# A nanobody against a Streptomyces acyl carrier protein

The starting design was a nanobody that sat against a largely helical face of its target, an acyl carrier protein from Streptomyces.

Target sequence: MATTRRETLEDLIHWRRDLPELRAALRRHTGPATVTFTRSHAAAALERTIAGLAIPSQLAAWTQAVHFEEDVDINDNDLDLLTQFLLELSTPELFTPVTLATCQHWLVRLRSTLDG

Starting nanobody: DVQLQESGGGSVQAGGSLTLSCTASGLESSRYSMGWYRQAPGKERELIATIFNKGFSAYKDSVQGRFIITRDNTGDNTKSTVTLQMNRLKPEDTAVYYCNTWDFYEDRDTWGQGTRVTVSS

Backbone model:
């Protein structure tokens, strides 16, 4: 259903459903749709993990899904910051492991640049 | 079926350069990453460079600034070529280098046969 792709992309960037369900829905729902990934989406995912509503491995997997989805655009104003966020959390083998400390450091980075 | 063909390996003295090439054929999805791993004798295979469809690349610290991954699409969705330009090579870079694709939807890796790189002092 064409209208459900946009809704599924919104569910993805807001992390409203479990990742296996989101991957299955994205595979099934095709057609033109685009959503924009913002600092607020990144911060909410970090807060969810820090609060214990997700574990760091689930955050990493969610970040991969956001990063690999071609129809998720990155907010222009924060392109460099959010690109680095997605790269670091989706590819921990090249950076540092995704931990609660990593989440806290990123949350500080996202909040401090919001003032600017 | 995805098939990977690697080339460009060989022997070089420390400080030298080599270019590795990997052509992926039989691609059925545009949502994949391509990358290079390496495995030195007695060590585990490690990811050293990756490139995404959107053109973003990332590197392991040990190769950052020396290795450059680039991607050349042929305009045919079934083929893609990735190169790894390796500069200022060190004896520590001696390993078998593997090209990899990862299909996000199928959660499936495909591996090349490996190409040997030997860096002598």
């Amino acid at each position: 259903m064409a209208t459900t792709r946009r809704e599924t992309l919104e569910d993805l960037i807001h992390w409203r459903r479990d990742l296996p369900e989101l991957r299955a829905a994205l595979r099934r729902h095709t057609g033109p749709a685009t959503v924009t990934f913002t600092r607020s989406h990144a911060a909410a995912a970090l807060e969810r993990t820090i609060a214990g509503l997700a574990i760091p491995s689930q955050l990493a997997a969610w970040t991969q899904a956001v990063h690999f989805e071609e129809d998720v655009d990155i907010n222009d104003n924060d392109l460099d910051l959010l690109t680095q966020f997605l790269l670091e959390l989706s590819t921990p083998e090249l950076f540092t492991p995704v931990t609660l400390a990593t989440c806290q450091h990123w949350l500080v980075r996202l909040r401090s640049t919001l003032d600017g | 079926d995805v098939q990977l063909q690697e080339s460009g390996g060989g022997s070089v003295q420390a400080g030298g350069s080599l270019t590795l090439s990997c052509t992926a054929s039989g691609l059925e999805s545009s949502r994949y990453s391509m990358g290079w791993y390496r495995q030195a004798p007695g060590k585990e295979r490690e990811l050293i460079a990756t490139i995404f469809n959107k053109g973003f690349s990332a590197y392991k610290d040990s190769v950052q600034g020396r290795f450059i991954i680039t991607r050349d699409n042929t305009g045919d969705n079934t083929k893609s070529t990735v190169t790894l330009q390796m500069n200022r090579l060190k004896p520590e870079d001696t390993a078998v280098y593997y090209c990899n694709t990862w299909d996000f939807y199928e959660d499936r890796d495909t591996w090349g046969q490996g190409t040997r790189v030997t860096v002598s002092s």

Residues are numbered sequentially along each chain, without an antibody numbering scheme. All structures and binding effects described here were computed rather than measured.

The nanobody's S33, F52, W102 and F104 surrounded target F68. To one side, binder L47, F56 and A58 covered a stretch of the target including T83, L94 and F95. Salt bridges joined binder R31 to target E69 and binder E106 to target R27. Each variant was built from, and compared with, the best design so far, called the reference.

## 1. S57→A and A58→S

A first pass predicted weaker binding for S57→A with A58→S. In CDR2, position 57 lost its faint contact with target L87, while S58 still lay against target F95. Binder S33 and F52 both lost contact with target F68. A hydroxyl may have suited the nonpolar F95 poorly, but neither change was tested alone.

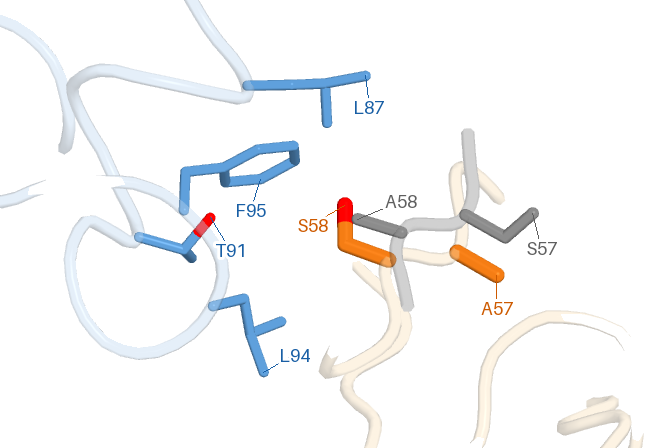
S57→A and A58→S near target L87, T91, L94 and F95, with old side chains gray, new ones orange and target residues blue. These views use one predicted model apiece and draw its polar contacts as dashes; only those that persist from model to model count as bonds in the text.

## 2. S33→I and Y59→I

According to the prediction, the variant with S33→I and Y59→I bound about as well as the reference. I33 in CDR1 met target F68 as serine had, and position 59 still only grazed target L94. Binder Y105 gained contact with F68 while F52 and W102 lost it, suggesting a reshuffling without net benefit.

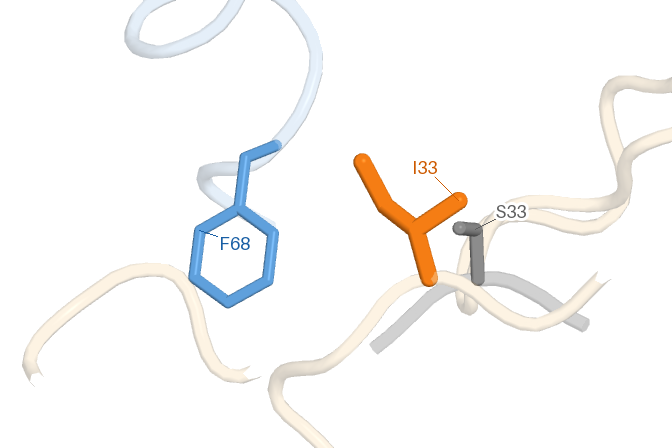
S33→I beside target F68.

## 3. T50→G and Y59→H

In the computational screen, T50→G with Y59→H left binding essentially unchanged. Both CDR2 positions had only brushed target L94 and continued to do so, although glycine gave up a light touch on target T91. These side chains probably contributed little, and the starting design remained the reference.

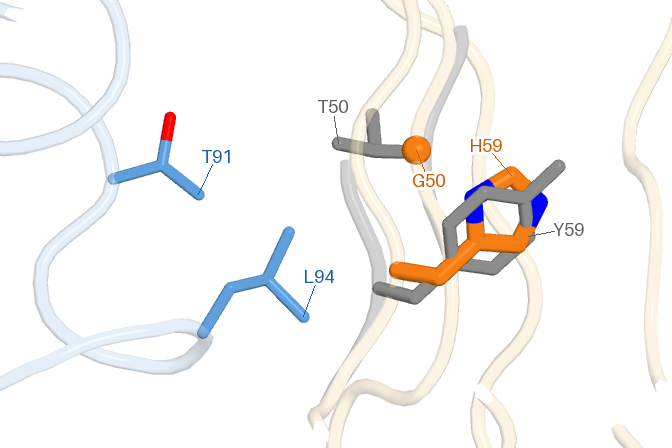
T50→G and Y59→H near target T91 and L94.

## 4. F52→W

F52→W was predicted to help binding. The larger CDR2 ring kept target H67 and F68 and reached Q64 and S90 in place of L87. Binder N53 and Y105 also settled against F68, though S33 left it. The broader indole plausibly filled this partly aromatic site more completely. This variant became the reference.

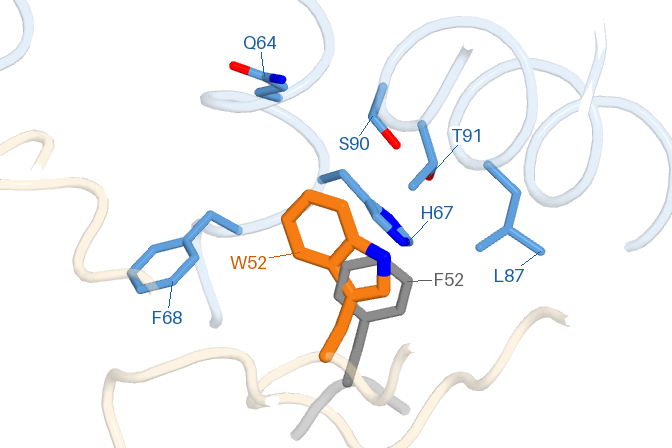
F52→W among target Q64, H67, F68, L87, S90 and T91.

## 5. R31→L and F104→L

By prediction, the variant with R31→L and F104→L bound far worse than the reference. Binder R31 had rested on target F68, near the like charge of R27. F104 in CDR3 had contacted target L19, R23, A65 and F68, with a backbone hydrogen bond to R23. The variant could not be placed reliably, so its contacts offered no explanation.

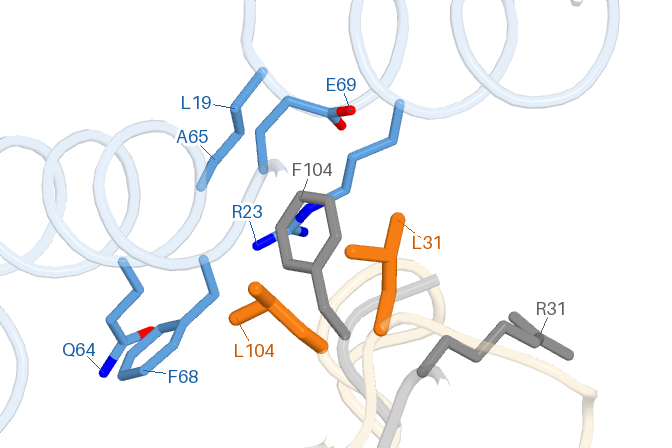
R31→L and F104→L near target L19, R23, A65, F68 and E69.

## 6. N53→W and D107→S

The computed effect of N53→W with D107→S was a large loss of binding. W53 kept the hydrogen bond to the target's F68 backbone and spread onto E69 and E70. S107 barely reached target R23, against which the aspartate had rested, and binder F104 lost its backbone bond to that arginine. Removing an acid beside R23 or crowding the acidic loop could each have been costly.

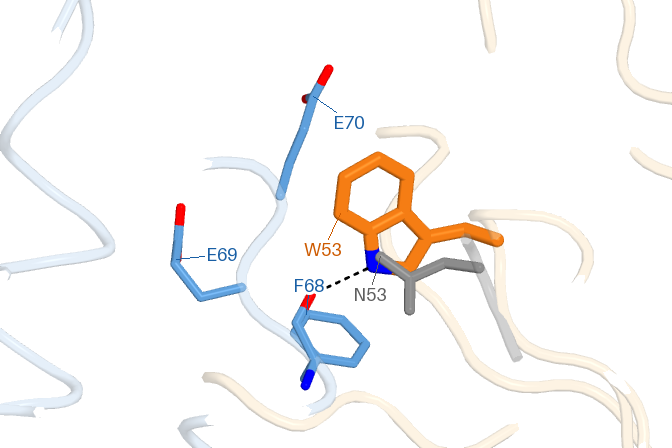
N53→W beside target F68, E69 and E70.

## 7. W102→Y and Y105→I

The variant with W102→Y and Y105→I was expected to bind better than the reference. In CDR3, position 102 exchanged contact with target Q64 for contact with F68 and a hydrogen bond to R23. Position 105 gave up target F68 and a hydrogen bond to E69, lying instead along L26 and R27. Binder R31 gained a salt bridge to E69. The smaller side chains may have let the loop seat better, and both were carried forward.

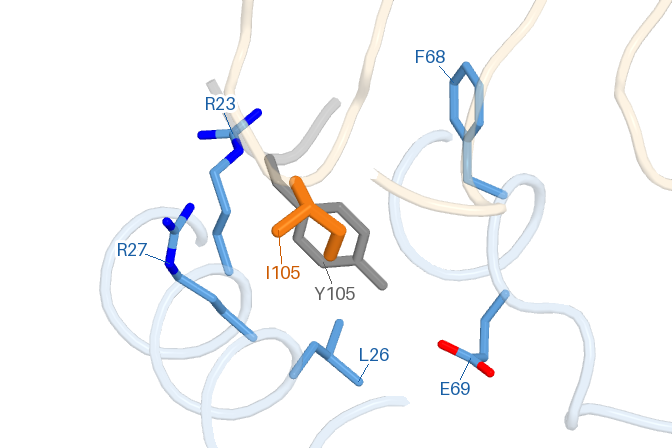
Y105→I near target R23, L26, R27, F68 and E69.

## 8. F104→G and I105→E

In the screen, F104→G with I105→E was predicted to weaken binding sharply. No dependable binding arrangement emerged. Glycine removed the ring that had lain among target L19, R23, A65 and F68, while glutamate introduced charge where isoleucine had met L26 and R27. Lost nonpolar surface was a plausible cause.

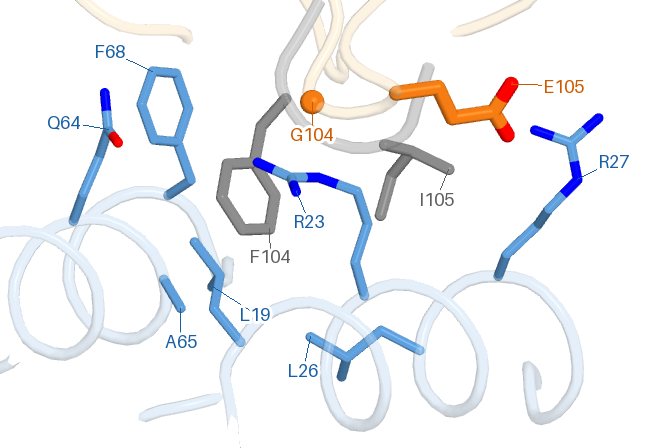
F104→G and I105→E, overlaid on the reference pose, near target L19, R23, L26, R27, A65 and F68.

## 9. R31→G and F56→N

R31→G with F56→N appeared in the model to hurt binding. Binder R31 had touched target F68 and formed salt bridges with E69, E70 and D71, whereas glycine kept only a trace of the F68 contact. N56 hydrogen-bonded to target H67 but lost the phenylalanine's packing against H67 and T83. The new bond apparently did not repay the combined losses.

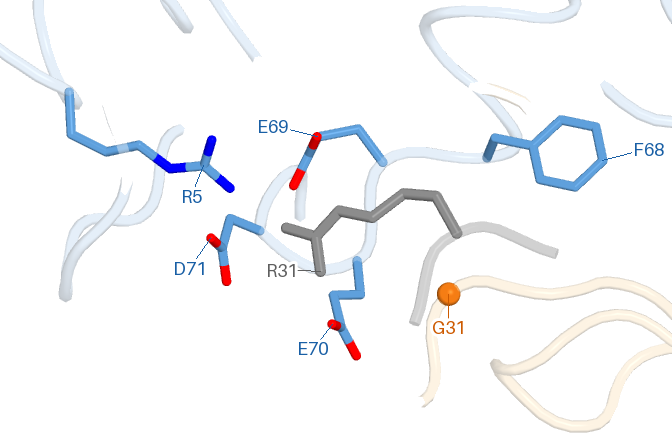
R31→G near target R5, F68, E69, E70 and D71.

## 10. K54→N and F104→L

According to the prediction, K54→N with F104→L gave a much poorer binder than the reference. K54 in CDR2 had hydrogen-bonded to the target's H67 backbone and lain against H67 and E70. Asparagine lacked its reach and charge, and leucine offered less surface near target L19 and F68. The variant's position was too uncertain to show which mattered.

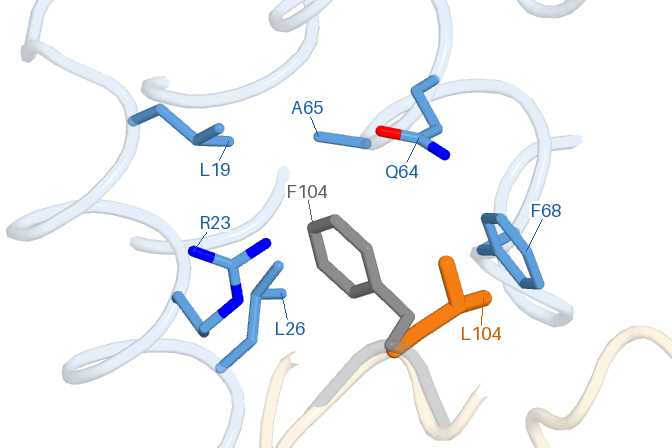
F104→L, overlaid on the reference pose, near target L19, R23, A65 and F68.

## 11. N53→S and K54→G

The screen predicted a steep drop in binding for N53→S with K54→G, and gave no trustworthy pose. Binder N53 had only skimmed target E70, whereas K54 had engaged both H67 and E70. Since both variants lacking this lysine fared badly, its loss was the likelier cause, although it was never isolated.

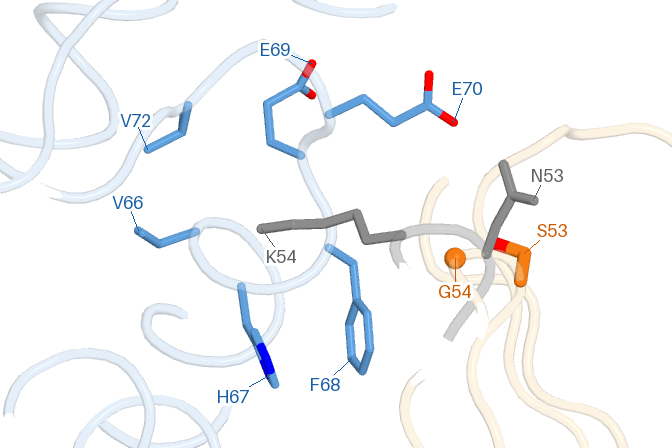
N53→S and K54→G near target H67, F68, E69 and E70.

## 12. R31→Y and F56→I

R31→Y with F56→I was computed to help binding. Y31 gave up the salt bridges but hydrogen-bonded to target R5 and E69 and lay against L26, F68 and E69. It also removed a positive charge near R5. I56 retained target H67 and T83 and added L87. A neutral ring able to donate and accept hydrogen bonds, together with a branched nonpolar side chain, seemed to suit these surfaces. The pair entered the reference.

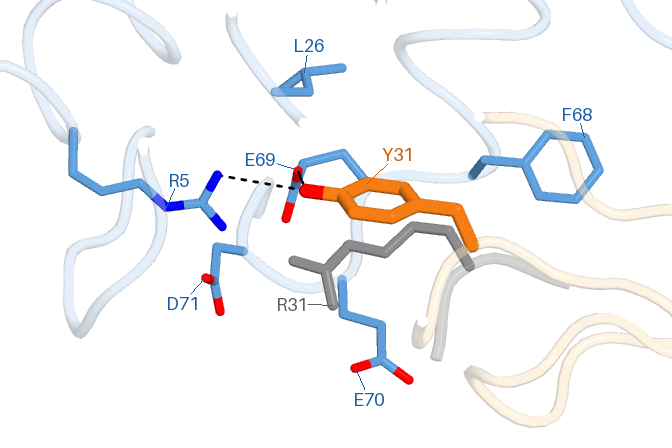
R31→Y among target R5, L26, F68, E69, E70 and D71.

## 13. F104→L

By prediction, the F104→L variant bound much like the reference. Leucine lost side-chain contact with target L19 and R23 but kept Q64, A65, F68 and the backbone hydrogen bond to R23. An aromatic ring was therefore dispensable here. The large losses in variants 5 and 10 may have come from the partner changes, or from a less tolerant reference. F104 was retained.

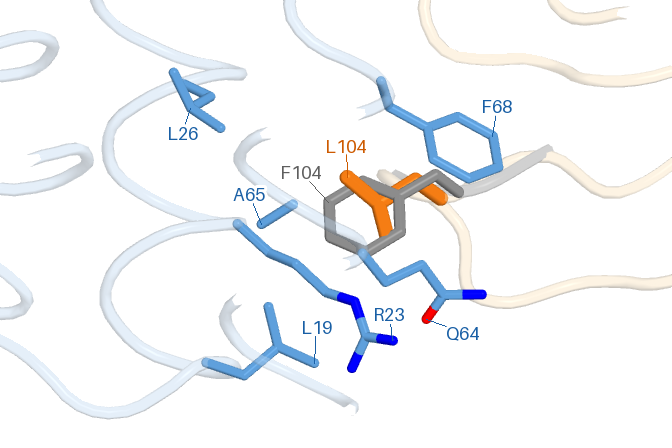
F104→L near target L19, R23, Q64, A65 and F68.

## 14. A58→V and F104→H

In the screen, A58→V with F104→H was predicted to weaken binding greatly. The complex could not be modelled with confidence. Valine might have crowded target F95, against which alanine had fitted, or the polar histidine might have suited target L19, A65 and F68 poorly.

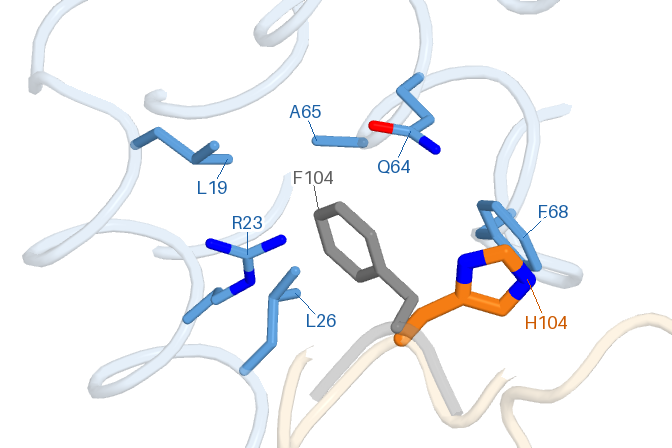
F104→H, overlaid on the reference pose, near target L19, R23, A65 and F68.

## 15. S30→G

S30→G looked neutral for predicted binding. This CDR1 serine had hydrogen-bonded to target E70 in the starting design but by now scarcely reached it. Glycine made no lasting contact, and binder K54 regained its contact with E70, so little seemed to be lost.

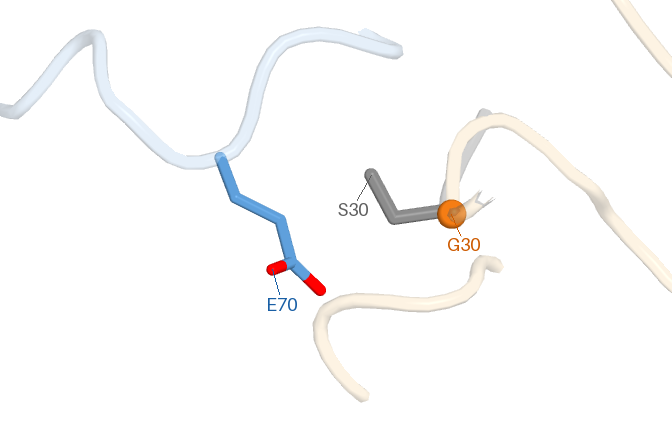
S30→G beside target E70.

## 16. Y102→F and E106→Q

According to the prediction, the variant with Y102→F and E106→Q bound about as well as the reference. F102 stayed against target F68 without the hydrogen bond to R23, and Q106 lost the salt bridge to target R27. Neither polar link appeared essential, perhaps because water competed for those groups. The reference was kept.

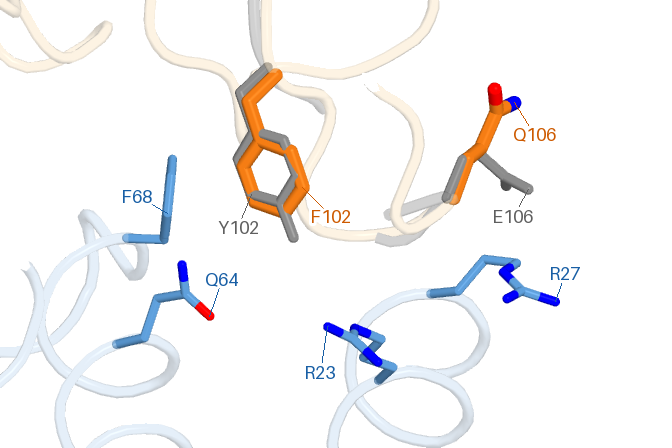
Y102→F and E106→Q near target R23, R27, Q64 and F68.

## What the predictions favored

The best design was variant 12, carrying R31→Y, F52→W, F56→I, W102→Y and Y105→I. It was predicted to bind far better than the starting design, with a confidently modelled interface.

Final nanobody: DVQLQESGGGSVQAGGSLTLSCTASGLESSYYSMGWYRQAPGKERELIATIWNKGISAYKDSVQGRFIITRDNTGDNTKSTVTLQMNRLKPEDTAVYYCNTYDFIEDRDTWGQGTRVTVSS

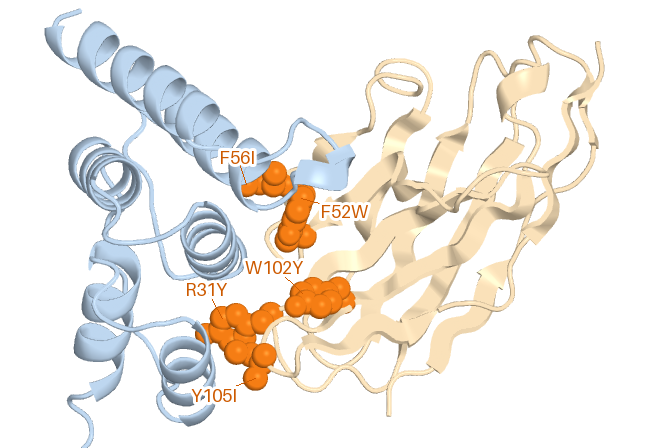
The final complex, with the target pale blue, the binder pale orange and side chains differing from the start as orange spheres.

The predictions favored enclosing target F68 with large, mostly nonpolar side chains: tyrosine at binder position 31, tryptophan at 52, tyrosine or phenylalanine at 102, and phenylalanine or leucine at 104. Only the gain from W52 was isolated. Around this core, they favored isoleucine at 56 against target H67, T83 and L87, and at 105 against target R27.

The polar contacts that seemed worth keeping were binder K54 to the target's H67 backbone, and the 104 backbone and D107 to target R23. Y31 suited the mixed charges of target R5 and E69. Binder positions 30, 33, 50, 59 and 106 tolerated the changes tried.

The predictions argued against shortening K54, replacing N53, D107 or A58, putting glycine or leucine at 31, glycine or histidine at 104, asparagine at 56, or glutamate at 105. Each of these cautions came from paired changes and so remained an inference.